# Reading a nanobody interface on a winged helix-turn-helix regulator

## The surface the binder covers

The target is a winged helix-turn-helix transcriptional regulator from Cetobacterium, and the binder is a nanobody. The covered surface mixes an exposed aromatic patch on a helix, a neighbouring stretch rich in charge and polar groups, and an acidic area near a later helix.

Target sequence: MKIREKYTCPLELAYDILKGKWKMVILYQIHWRGKASLSELENDIVGINQKMLLQHLKELMKFGFVEKYNYEGYPLRVEYFLTENRGKKVVKVLEMMQDIGKEILDEIEK

Starting nanobody: QVQLQESGGGLVQPGGSLRLSCAASGTLNTNFPQGWYRQAPGKERELVASIGRKGNTRYAESVEGRFTISRDNVKNTLYLQMNSLKPEDTAMYYCRDGFSNSWGQGTQVTVSS

In the starting design, binder F32 and P33 (CDR1) and R96 (CDR3) lie against target W32. In CDR2, R53 reaches the target's N43 backbone and V46, N56 hydrogen-bonds to D44, and R58 forms salt bridges with E40 and E79. Binder G98 (CDR3) hydrogen-bonds to Q98 through its backbone.

Both the structures and the verdicts here are computed, not measured: each verdict reflects how a structure prediction model rates the variant's interface. The starting design is the first current lead.

## CDR2 and CDR1 around the aromatic patch

What does R58→Y do, trading a long positive side chain in CDR2 for an aromatic ring?

Result: R58→Y is computed to be neutral, and the current lead stays. R58 pairs with target E40 and E79 and also contacts K35; Y58 rests on R33 and G34 instead. The lost salt bridges may be offset by new hydrogen bonds elsewhere, from binder Y37 to H31 and from S50 to the W32 backbone.

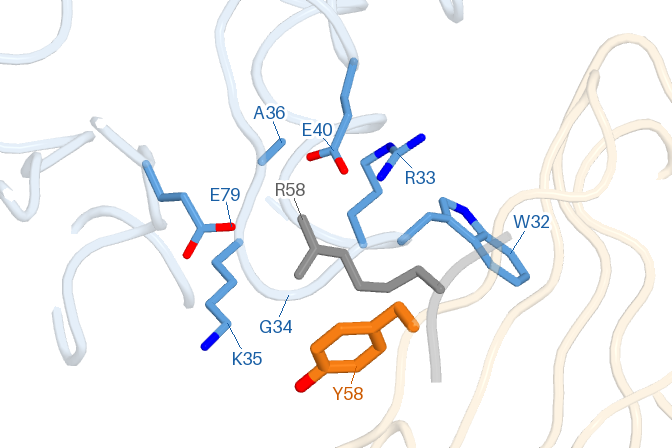
R58→Y near target W32, R33, K35, E40 and E79, with the old side chain in gray, the new one in orange and the target in blue. Throughout, dashed lines are the polar contacts of just the one model drawn; the description keeps to bonds found in a majority of the models.

In CDR1, what if P33→K puts a long, charged chain where a compact nonpolar one sits?

Result: P33→K is computed to be unfavorable, so the current lead stays. P33 lies against target Q29 and W32. The model finds no placement for the variant that it trusts, so there are no new contacts to read. A likely reason is that a charged amine suits the face of W32 less well than proline does.

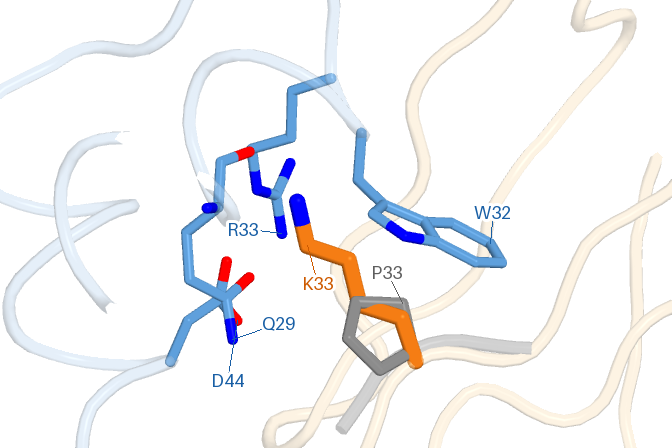
P33→K laid onto the earlier design's pose, near target Q29, W32, R33 and D44.

How much does the side chain at position 53 in CDR2 matter? R53→G removes it.

Result: for R53→G the predicted effect is negative, and the current lead is unchanged. R53 hydrogen-bonds to the N43 backbone and rests on V46. Glycine has no side chain to do either, which probably explains the loss, though the variant's own pose is uncertain.

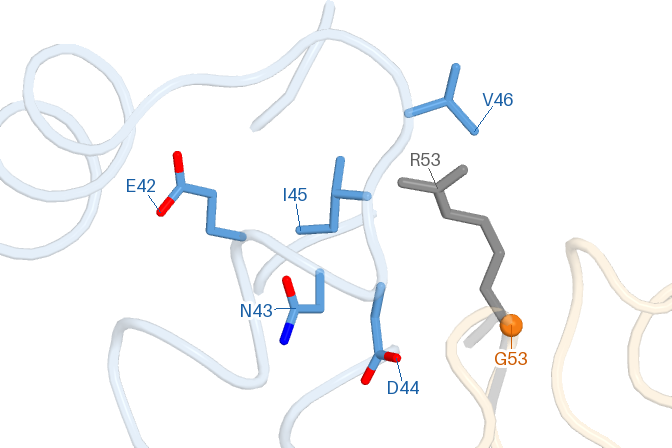
R53→G laid onto the earlier design's pose, near target N43, D44 and V46.

Back at position 33, would a smaller polar group do? The edit is P33→N.

Result: P33→N brings a predicted loss, and the current lead stays. The proline's contacts with target Q29 and W32 have no reliable replacement in the model. Asparagine is uncharged, so charge alone cannot account for both edits here; the shared change is from nonpolar to polar beside an aromatic ring.

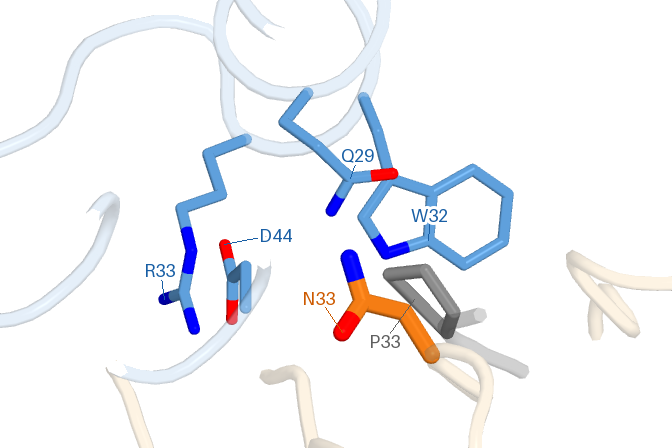
P33→N near target Q29, W32, R33 and D44.

Position 52 in CDR2 is a glycine. What does G52→R do, adding a long positive side chain?

Result: G52→R is computed to be unfavorable and is not carried forward. G52 only grazes target R33 and D44. The variant has no dependable pose, but bulk at a close approach, with a positive charge near R33, is a plausible problem.

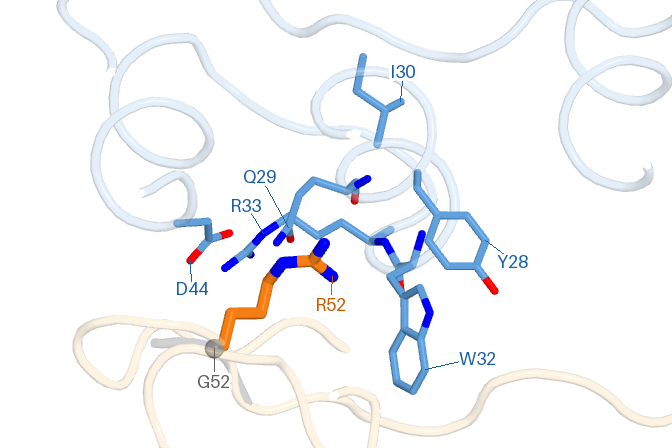
G52→R laid onto the earlier design's pose, near target Q29, W32, R33 and D44.

Does a different positive side chain fare otherwise at that glycine? The edit is G52→K.

Result: the predicted effect of G52→K is negative too, and the current lead holds. Again the light contact with R33 and D44 gives way to an unsettled pose. Lysine shares arginine's length and charge, so the same inference fits; nearby D44 does not appear to compensate.

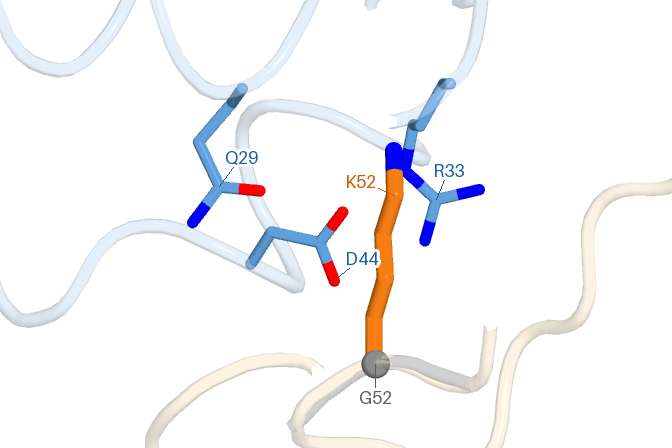
G52→K laid onto the earlier design's pose, near target Q29, R33 and D44.

Could an aromatic ring stand in for the arginine at position 53? The edit is R53→Y.

Result: R53→Y gives a predicted loss, leaving the current lead in place. The arginine's hydrogen bond to the N43 backbone and its contact with V46 are not confidently replaced. Tyrosine is large and can hydrogen-bond, so size alone seems insufficient; it lacks arginine's charge and several N–H groups.

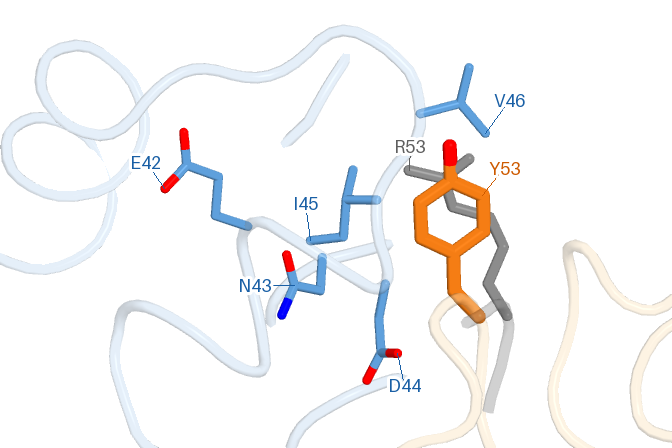
R53→Y laid onto the earlier design's pose, near target N43, D44 and V46.

And a short, polar, uncharged side chain at the same place, R53→N?

Result: R53→N is computed to be unfavorable, so the current lead stays. Asparagine can hydrogen-bond, but it is much shorter than arginine, which may leave N43 and V46 poorly served. With no trusted pose, that remains an inference.

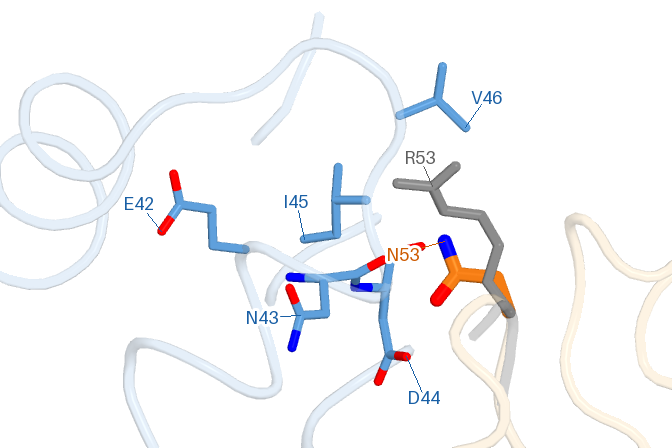
R53→N laid onto the earlier design's pose, near target N43, D44 and V46.

Position 56, also in CDR2, carries an asparagine. What does N56→S do, keeping a polar group but shrinking it?

Result: N56→S brings a large predicted gain and becomes the current lead. N56 hydrogen-bonds to target D44, while S56 hydrogen-bonds to R33. Binder S50 also gains contact with W32, and R58 no longer sits close to the like-charged K35. Serine's smaller size may permit this rearrangement, but the contacts do not fully explain so large an effect.

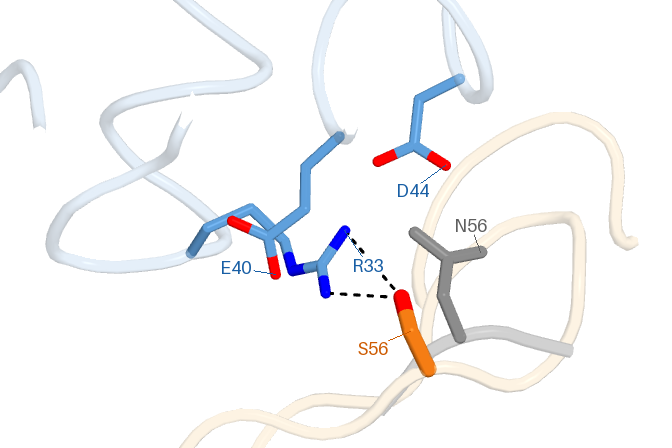
N56→S near target R33, E40 and D44.

## CDR3 beside the later helix

At position 99 in CDR3, what does F99→W do, enlarging one aromatic side chain into another?

Result: F99→W is computed to be favorable, and it joins N56→S in the new current lead. The backbone hydrogen bond to target Q98 survives, but the contact with L105 disappears. Elsewhere, S50 and the S56 backbone now hydrogen-bond to R33, and R53 reaches the D44 backbone, while Y37, L47 and S50 lose contact with W32. The local contacts don't explain the gain.

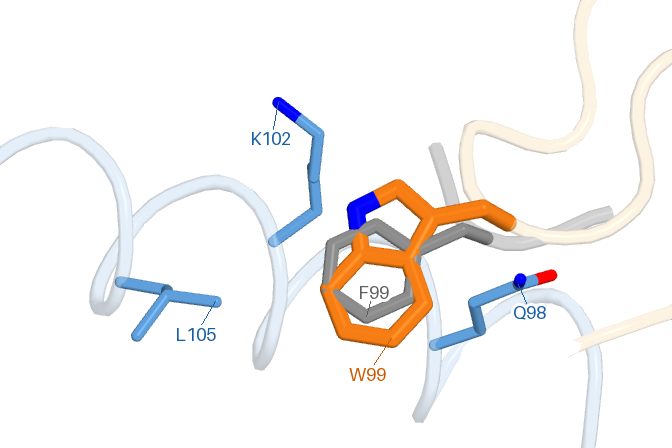
F99→W near target Q98, K102 and L105.

Also in CDR3, what if R96→P replaces a positive side chain with a compact, uncharged one?

Result: R96→P brings a large predicted loss, and the current lead stays. R96 both rests on target W32 and forms a salt bridge with E95; P96 keeps only the first. Losing the charge pair is the likeliest reason, even though Y37 gains contacts with W32.

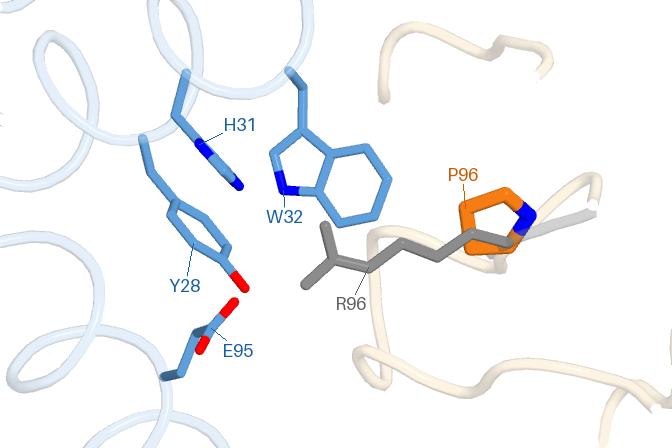
R96→P near target Y28, H31, W32 and E95.

## CDR2 and CDR1 in the altered interface

With S56 and W99 present, what does R53→N do?

Result: R53→N is computed to be unfavorable, and the current lead holds. N53 keeps a hydrogen bond to the D44 backbone but gives up the one to N43 and the contact with V46. Binder K54 picks up the N43 backbone, yet this does not rescue the prediction. Arginine's greater reach is a reasonable explanation.

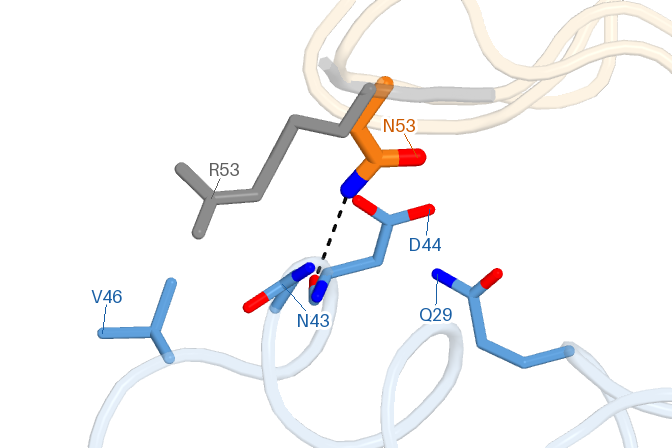
R53→N near target Q29, N43, D44 and V46.

In CDR1, how does F32→Y fare, adding a single hydroxyl to the ring?

Result: the predicted effect of F32→Y is negative, so the current lead stays. F32 lies against target Y28, Q29 and W32, whereas Y32 keeps only a slight touch on Q29. The added polarity may suit this aromatic patch less well. Y37 and L47 regain contact with W32, but S50 and S56 lose their hydrogen bonds to R33.

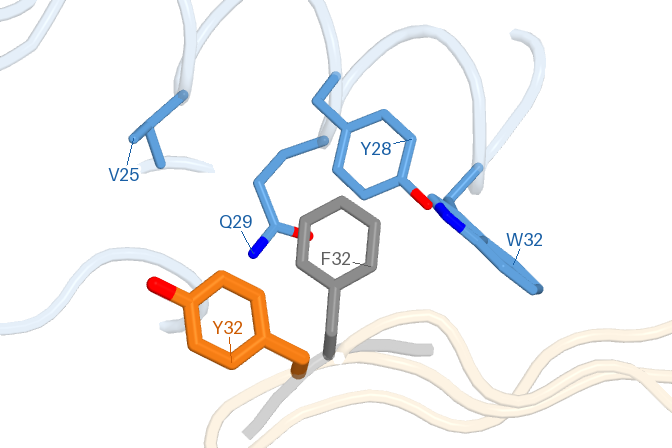
F32→Y near target V25, Y28, Q29 and W32.

What does G52→A do, adding just one methyl group?

Result: G52→A gives a predicted gain and becomes the current lead, alongside S56 and W99. A52 still only skims target R33 and D44. Y37 and L47 again contact W32, and S50 and S56 again lose hydrogen bonds to R33. Much the same shift accompanies the unfavorable F32→Y, so it cannot explain the gain by itself.

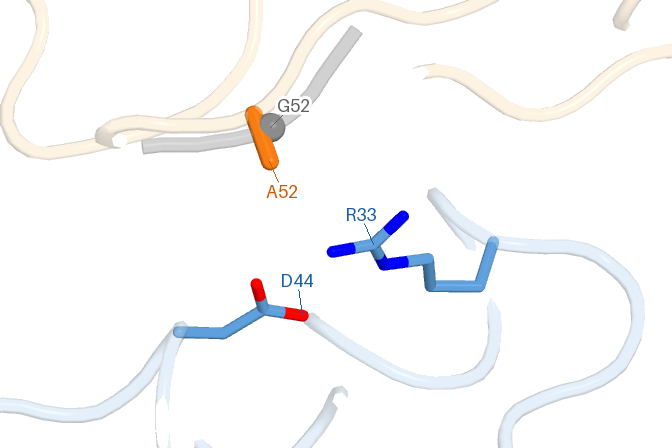
G52→A near target R33 and D44.

## The charged end of the CDR2 contact

At position 58, what does R58→E do, reversing the charge?

Result: R58→E brings a large predicted loss, and the current lead stays. R58 forms salt bridges with target E40 and E79 and hydrogen-bonds to the K35 backbone, despite lying near the like-charged R33. Glutamate would face those acids with the same charge, a likely cause of the model's unsettled pose.

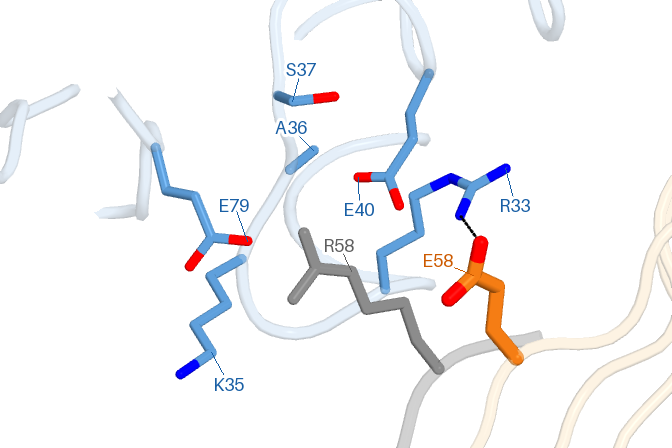
R58→E near target R33, K35, E40 and E79.

If the charge is removed rather than reversed, as in R58→V, what follows?

Result: R58→V is computed to be strongly unfavorable, and the current lead is unchanged. V58 still rests on R33 but cannot form the salt bridges or the hydrogen bond to K35. Contacts from Y37 and L47 to W32 also vanish. The missing charge and polarity are the simplest explanation.

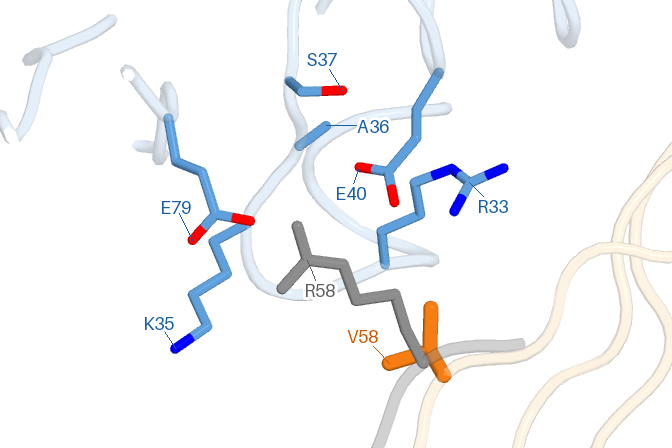
R58→V near target R33, K35, E40 and E79.

## The final design

The best design overall carries N56→S, F99→W and G52→A, and is predicted to be far better than the start.

Final nanobody: QVQLQESGGGLVQPGGSLRLSCAASGTLNTNFPQGWYRQAPGKERELVASIARKGSTRYAESVEGRFTISRDNVKNTLYLQMNSLKPEDTAMYYCRDGWSNSWGQGTQVTVSS

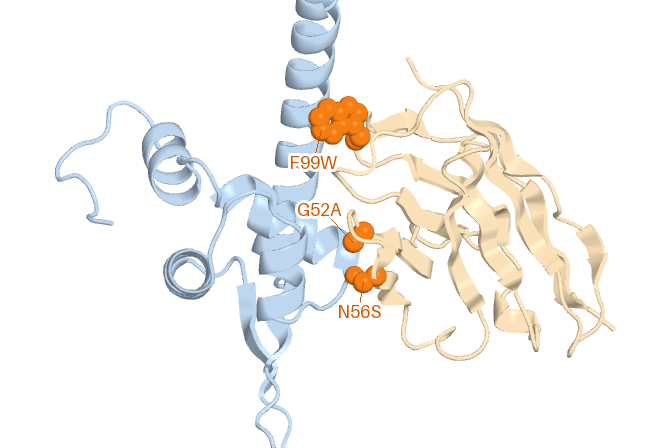
The whole final complex, with the target in pale blue, the binder in pale orange and the side chains that differ from the start as orange spheres.

## What this target wants from a binder

The predictions favor a nonpolar CDR1 against the target's Y28, Q29 and W32: phenylalanine at 32 and proline at 33, rather than the more polar replacements tried. They also favor arginine at 53, reaching the N43 backbone and V46; glycine, tyrosine and asparagine all fare worse there.

Positive charge suits the acidic spots. R96 pairs with E95, and R58 with E40 and E79. Position 58 needs some caution: tyrosine is neutral in the starting design, whereas glutamate and valine are strongly unfavorable in the later one. Since the backgrounds differ, tyrosine's tolerance may not carry over.

Close to R33 and D44, position 52 favors a small side chain: alanine over glycine, with long positive chains best avoided. Serine is favored over asparagine at 56, and tryptophan over phenylalanine at 99, but the contacts only partly account for the first and leave the second unexplained. Whether any of these designs really binds remains unknown.